A helical minibinder for an Aeribacillus phosphotransferase B domain protein

The target was an Aeribacillus protein containing a sporulation initiation phosphotransferase B C-terminal domain. Its binding site spanned a helical region, the face of a sheet and nearby loops.

Target sequence, possibly one domain of the protein: MADQRERWSIVDALSHSRHDWMNKLQLIKGHLSLKKYDRVKEIIDEIVVDAKQESKLCNLNMPSFAELLLTYNWKGHLLILDYEVLGEAMDCSSLDEEMFHFTTDLFQILNQNIDKKQENHITVTLELFKTENNVRFFYDFNGILTDDKTLLTFLKQYQSDAITIQQIHFDTYEFTLMVSKS

Starting binder, 68 residues long: MARFRRAFRPIFRRIKQKLDALELQLEAAEAGLIELSPEEQERIREAYRENERVYERYERRYERRYGR

The two are predicted to dock like this:
């Protein structure tokens, strides 16, 4: 049996998922007890939207990238992740390894260089252009960078045959990166 | 421009969900459905105010980006 200290297990993932669903159910029960039926409907609608977004992420044939995003917030990071997938489903398998690698490194650098006393958010937006067989990944940071030199050096020196990285705007409190196929 | 607006949507949604959950606890205590000590209630109110400040900070960033 594999040492659990060295790997993330499916049991760990299922436990985190159960905790998240139990929290959602407790919110629903609480609003029901206060007779806030419109809020209950809104909460259920939000859960459905989230489930559809998760399905869209999982249907891109990017299993490593999807696993990274789906489990990120369970691992105690300072950086808070949200994602959104826009457009029709398409096969992005050729990008899985590179996007996993880039995103893992980017998030590691951010966690080491953001202000611990503030909420720091990263939003990953996937724009799918099925008819053009194209996809773009946007990384939008909002928070406070404590040191931007490691991050800027990483971005300038990142070399890949598969992806191109553009800095759209950049300052201490916010930046936007666009990542596209080379 | 619409793409940048969409990037802020998950942040605002997450903060609103936190505010809703905190408010629910205080309202449930007022209704007698749960028991919260005065210290627990004050911690929840402080968390609520902190998340309101975070929301306002992101509102200002949003308006700076799109209000020009």
């Amino acid at each position: 049996m594999a040492d659990q200290r060295e790997r993330w297990s499916i049991v760990d993932a299922l436990s985190h998922s159960r905790h998240d669903w139990m929290n959602k159910l407790q919110l629903i029960k609480g609003h029901l007890s206060l007779k806030k039926y419109d809020r209950v409907k809104e909460i259920i609608d939000e859960i459905v939207v989230d489930a559809k977004q998760e399905s869209k992420l999982c249907n891109l044939n990017m299993p490593s990238f999807a696993e990274l995003l789906l489990t990120y917030n369970w691992k105690g990071h300072l950086l808070i992740l949200d994602y959104e997938v826009l457009g029709e489903a398409m096969d992005c398998s050729s990008l899985d390894e590179e996007m996993f690698h880039f995103t893992t490194d980017l998030f590691q650098i951010l966690n080491q260089n953001i202000d611990k006393k503030q909420e720091n958010h990263i939003t990953v937006t996937l724009e799918l252009f099925k008819t053009e067989n194209n996809v773009r990944f946007f990384y939008d940071f909002n928070g406070i960078l404590t040191d931007d030199k490691t991050l800027l050096t990483f971005l300038k020196q990142y070399q890949s045959d598969a992806i191109t990285i553009q800095q759209i705007h950049f300052d201490t409190y916010e930046f936007t990166l666009m990542v596209s196929k080379s | 421009m619409a793409r940048f607006r969409r990037a802020f949507r998950p942040i605002f949604r997450r903060i609103k969900q936190k505010l809703d959950a905190l408010e629910l606890q205080l309202e449930a205590a007022e209704a007698g459905l749960i028991e919260l000590s005065p210290e627990e209630q004050e911690r929840i109110r402080e968390a609520y105010r902190e998340n309101e400040r975070v929301y306002e900070r992101y509102e200002r960033r949003y308006e700076r980006r799109y209000g020009r």

Every structure, gain, loss and tie described here came from computation rather than measurement.

The binder's first helix ran across the site, pairing Arg9, Arg13, Arg14 and Lys18 with the target's acidic Glu84, Asp50, Asp82 and Glu119. Binder Leu24 and Leu33 lay against the target's helical region, while Tyr58, Arg61 and Arg65 reached the sheet and loops from the second helix. Each variant was made from the current lead and compared with it.

The first variant, R61L, ranked lower than the starting design and was dropped. Binder Arg61 had rested against target Tyr173, whereas leucine only grazed target Asn142 and Glu174. The binder shifted, its Phe4 leaving target Thr176 and its Asp20 losing a hydrogen bond to target His31. The cost may have come from this wider movement.

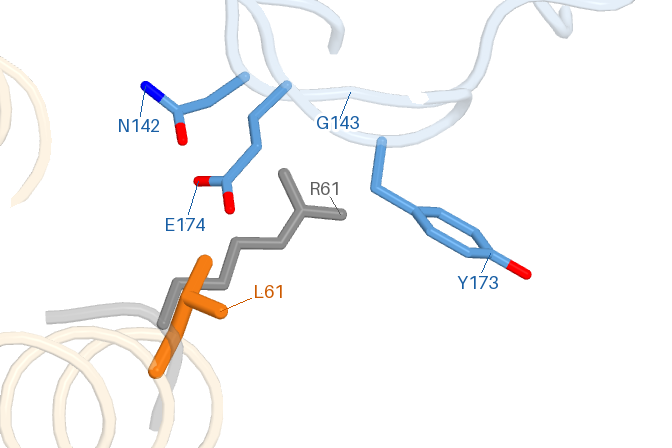
R61L is shown near target Asn142, Tyr173 and Glu174, with the old side chain gray, the new one orange and target residues blue. Only one of the repeated predictions is pictured each time, with dashes for its possible hydrogen bonds; the description keeps to bonds found in a majority of the models.

A7R+L24F+R61E was computed to be highly unfavorable and was discarded. Binder Ala7 had sat against target Thr123 and Asp140, Leu24 against target Leu27, Gly30 and His31, and Arg61 against target Tyr173. The variant could not be placed reliably, so its contacts were unknown. Crowding at positions 7 and 24 was plausible, as was repulsion between the new glutamate and target Glu174, but no cause was isolated.

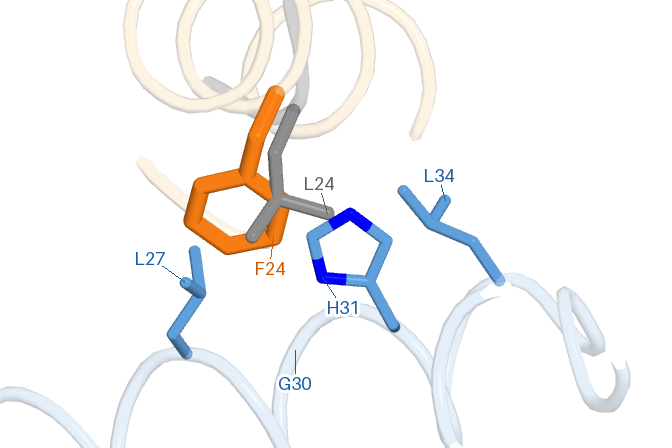
L24F is shown with target Leu27, Gly30, His31 and Leu34.

With R3H+K18R, the modelled interaction got stronger, and this variant became the current lead. Both first-helix positions kept their partners: His3 lay against target Phe138, and Arg18 formed a salt bridge with target Glu119. Binder Val54 also gained contact with that glutamate. A histidine ring may have suited the aromatic neighbor, or arginine's broad charged group may have held the acid better.

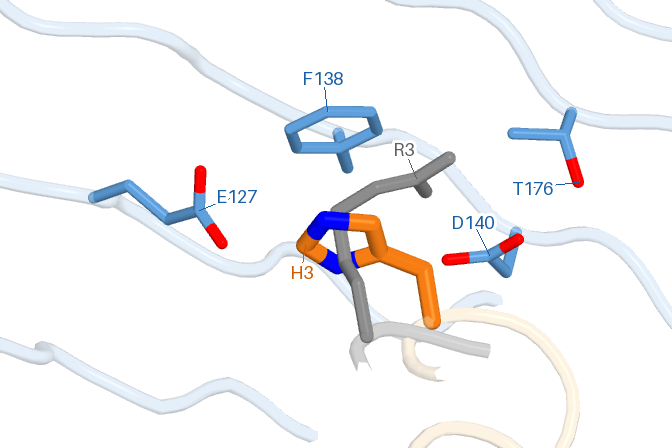
R3H is shown among target Glu127, Phe138, Asp140 and Thr176.

R6N+L24H ranked far lower, leaving the lead in place. Binder Arg6 had touched target Leu86 and formed a salt bridge with target Glu84, but the shorter, neutral asparagine found no lasting partner. Binder His24 still met target Leu27, Gly30 and His31, though no longer Leu34, and the binder sat differently on the site. Either the lost charge pair or a polar ring on a largely nonpolar patch could have been responsible.

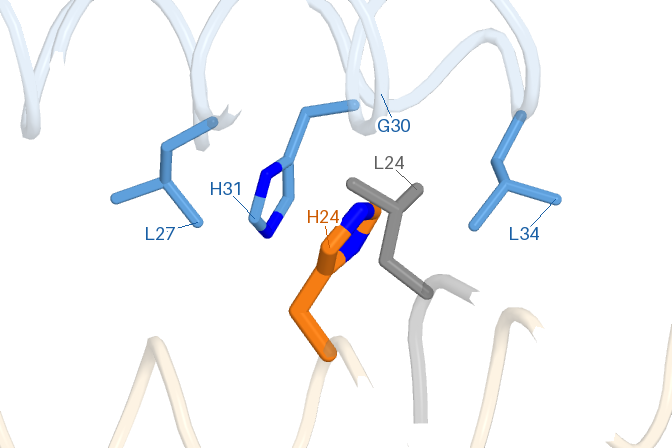
L24H is shown beside target Leu27, Gly30, His31 and Leu34.

R13K+R65N was computed to be about neutral and was not kept. Lysine preserved the salt bridge from binder position 13 to target Asp50. On the second helix, Arg65 had engaged target His169 and formed a salt bridge with target Glu174, while asparagine offered just a hydrogen bond to that glutamate. Binder Arg61 gained a hydrogen bond to the backbone of target Tyr173, which may have offset the loss.

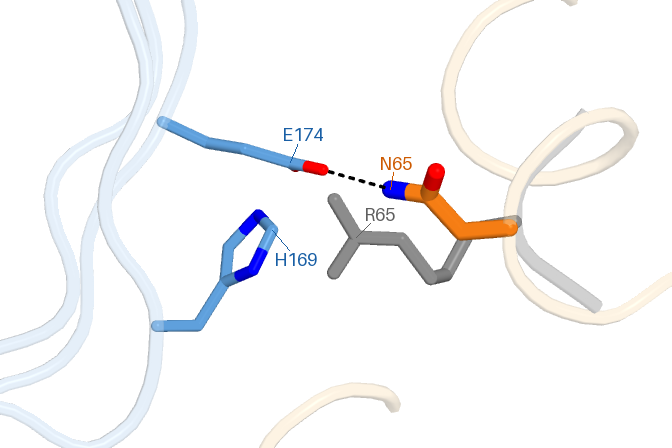
R65N is shown with target His169 and Glu174.

E27W was expected to hurt binding and was set aside. Binder Glu27, late in the first helix, had formed a salt bridge with target Lys36. Tryptophan leaned on that lysine and on target His31 but could not pair with the charge. Binder Asp20 also lost its hydrogen bond to target His31, and binder Lys16 came near the similarly charged target Arg39. Added bulk seemed a poor trade for matched charges here.

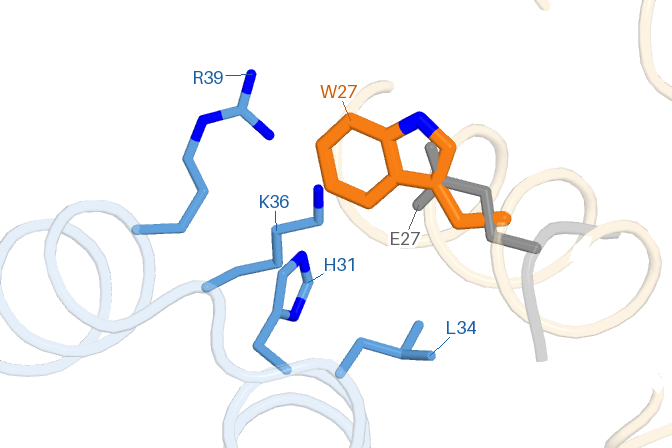
E27W is shown near target His31, Leu34, Lys36 and Arg39.

The modelled interaction got weaker with R13L+R61T, so the lead stayed. Leucine at binder position 13 gave up the salt bridge to target Asp50 without a steady replacement. Binder Arg61 had touched target Tyr173 and hydrogen-bonded to the backbone of target Gly143, whereas threonine only brushed target Glu174. Since lysine had been tolerated at 13, the lost charge was a reasonable suspect, though threonine could also have contributed.

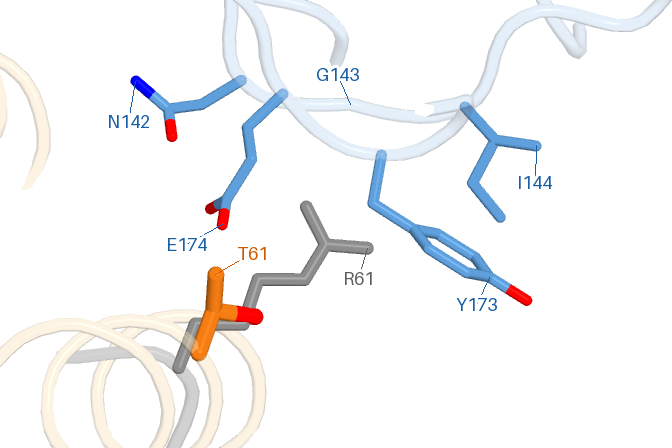
R61T is shown with target Gly143, Tyr173 and Glu174.

R61A+R65K ranked about level with the current lead and was not adopted. Binder Ala61 made no persistent contact, and Lys65 kept the salt bridge to target Glu174 while losing target His169. Arg61 thus appeared dispensable, at least alongside Lys65, and losing its contacts could not by itself explain the earlier results at that position.

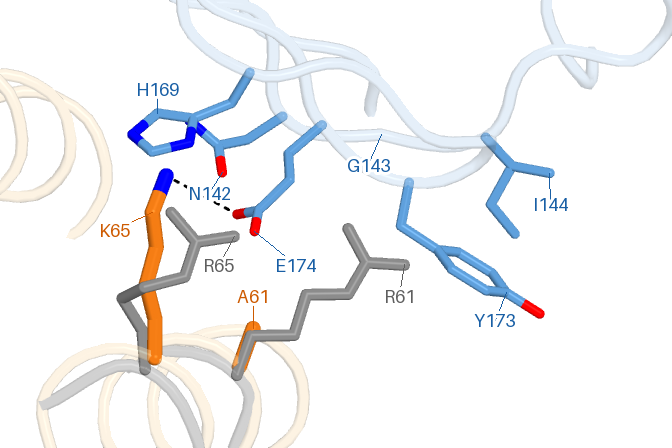
R61A+R65K is shown near target Gly143, His169, Tyr173 and Glu174.

Y58M left the modelled interaction about as strong as before, and the lead was retained. Methionine covered target His121 and Asn142 as binder Tyr58 had, without its hydrogen bonds to the backbone of target Glu119 and Asn142. The binder shifted, losing contacts near its N terminus while Pro10 reached target Val49 and Ile11 reached target Tyr83 and Glu84. These gains and losses may have cancelled.

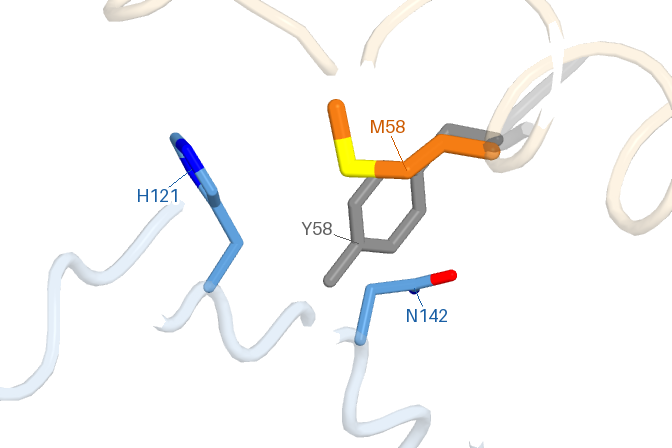
Y58M is shown with target His121 and Asn142, the old binder overlaid on the new pose.

P10L was computed to be favorable and joined R3H+K18R in the current lead. Like proline, binder Leu10 rested on target Asp82. Binder Ala7 traded its backbone hydrogen bond to target Thr123 for packing, and Arg61 gained a hydrogen bond to the backbone of target Tyr173. Proline lacks the amide hydrogen that helices use, so leucine may have allowed a more regular first helix. The local contact alone did not explain the gain.

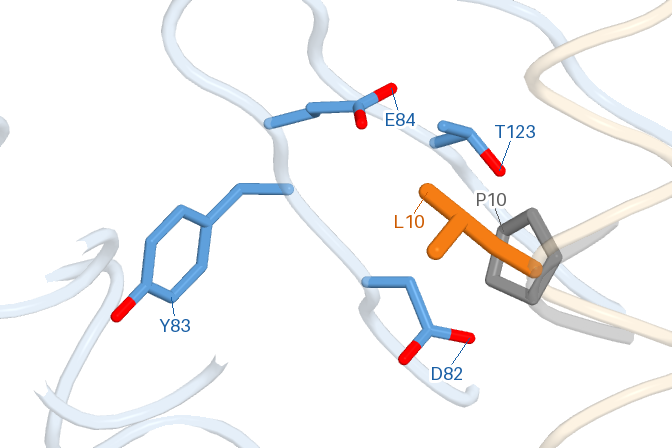
P10L is shown beside target Asp82, Tyr83, Glu84 and Thr123.

F4P+F8Y+Y58F ranked higher, and all three changes were carried forward. Binder Tyr8 stayed against target Asn142 and added hydrogen bonds to it and to target Glu174. Binder Phe58 lost tyrosine's hydrogen bonds but nestled against target Glu119, His121 and Asn142. Pro4, near the helix start where proline is more easily accommodated, only skimmed target Asp140 and Thr176, the latter formerly covered by Phe4. The new hydroxyl at position 8 was an appealing explanation, but it was never tested alone.

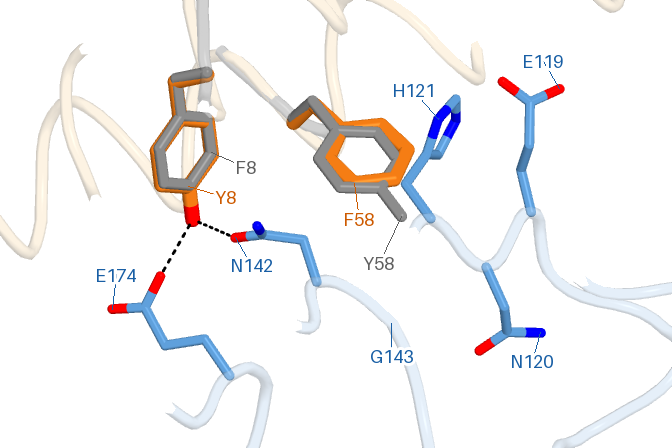
F8Y+Y58F is shown with target Glu119, His121, Asn142 and Glu174.

L33K+R65K was expected neither to help nor to hurt appreciably, and was left out. In the binder's loop, Leu33 had lain against target Ser33 and Leu34, which lysine scarcely touched. Binder Lys65 lost target His169 but formed salt bridges with target Asp171 and Glu174. Either the loop contact mattered little or the added charge pairing compensated.

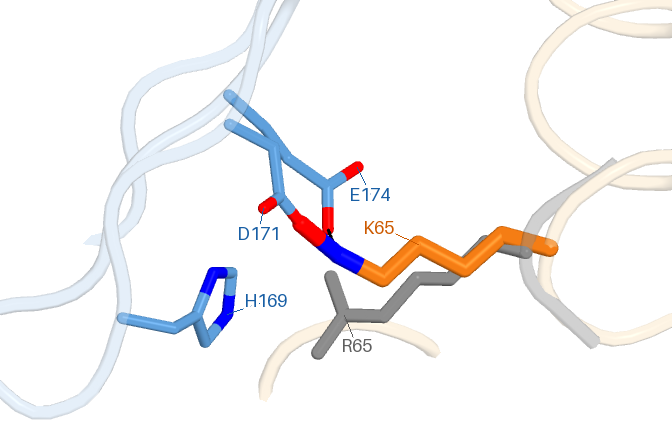
R65K is shown near target His169, Asp171 and Glu174.

I11A+R14H weakened the modelled interaction and was rejected. Shortening binder Ile11 kept contact with target His121 but lost Asn142. Binder His14 touched target Ile80 and His121, yet replaced arginine's salt bridge to target Asp82 with a hydrogen bond and no longer bonded to the backbone of target Leu81. Binder Arg9 also lost its pairing with target Glu84. Thinner packing and poorer charge matching may both have counted.

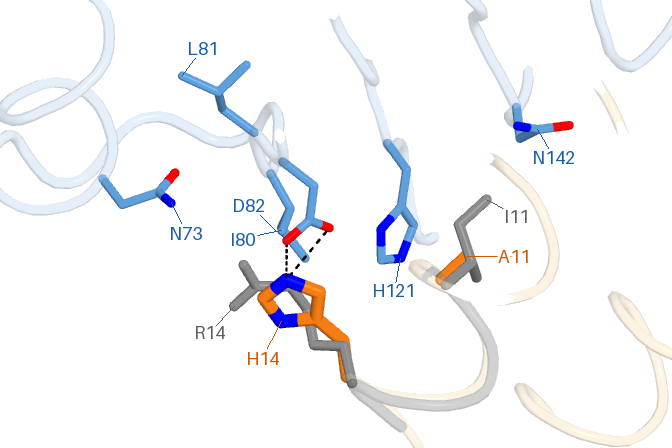
I11A+R14H is shown with target Ile80, Leu81, Asp82, His121 and Asn142.

I11Q+R13K+R61W ranked lower and did not replace the lead. Binder Gln11 kept isoleucine's neighbors and added hydrogen bonds to target Thr123 and Asn142, while Lys13 still paired with target Asp50. Trp61 spread beyond target Tyr173 onto Gln118 and Asn142 through Ile144, and binder Phe58 lost contact with target Glu119. The richer contacts did not explain the result. Burying a polar glutamine, or making room for tryptophan, may have cost more than it returned.

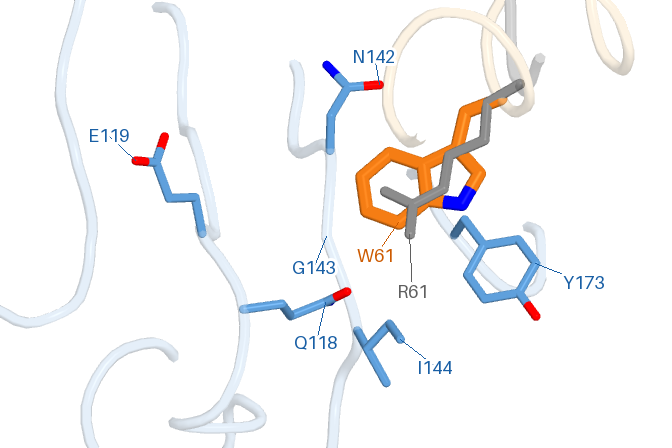
R61W is shown among target Gln118, Asn142, Gly143, Ile144 and Tyr173.

A28L+R57M+Y66F made little difference to the ranking and was not taken up. Binder Ala28 had hardly reached target Leu34, whereas leucine settled on it and on target Gly30, although binder Leu33 lost its own contact with Leu34. Met57 gave up arginine's hydrogen bond to target Gln118, and binder position 66 had no stable target contact before or after. The variant seemed mainly to redistribute contacts.

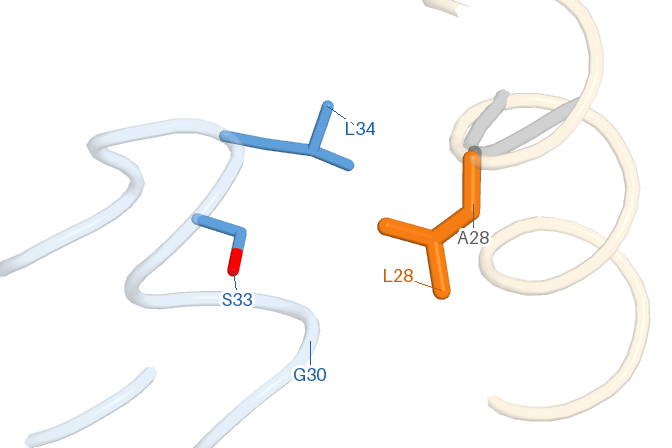
A28L is shown beside target Gly30, Ser33 and Leu34.

The best design overall carried R3H+F4P+F8Y+P10L+K18R+Y58F. It ranked far higher than the start, and its interface was predicted with confidence.

Final binder sequence: MAHPRRAYRLIFRRIKQRLDALELQLEAAEAGLIELSPEEQERIREAYRENERVYERFERRYERRYGR

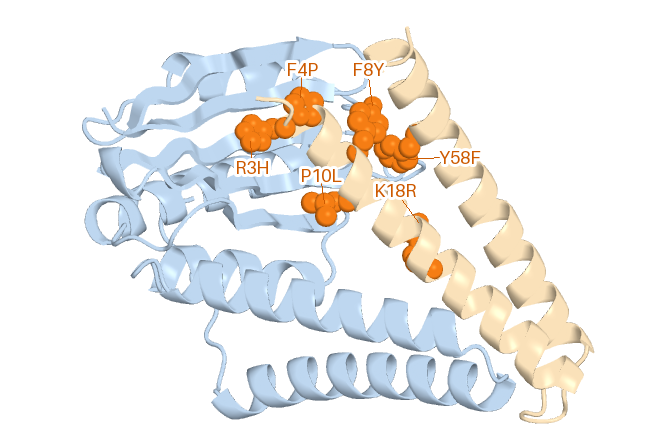
The final complex is shown with the target pale blue, the binder pale orange and side chains that differ from the start as orange spheres.

The predictions favored a first helix that presented positive side chains to the target's acids: binder Arg6 and Arg9 to Glu84, arginine or lysine at 13 to Asp50, Arg14 to Asp82 and Arg18 to Glu119. Farther along, the charges reversed, with binder Asp20 and Glu27 facing target Arg39 and Lys36. Packing came from a small Ala7, aliphatic Leu10, Ile11 and Leu24, and Phe58. Binder His3 and Tyr8 combined ring contacts with hydrogen bonds, though each arrived with other changes. Position 65 accepted arginine, lysine or asparagine reaching target Glu174, and no variant that replaced Arg61 ranked higher.

The predictions disfavored proline at binder position 10, tryptophan at 27 and leucine at 61. Less certainly, because the changes came in groups, they argued against removing the positive charges at 6, 13 or 14, enlarging Ala7, making Ile11 small or polar, and replacing Leu24 with a ring.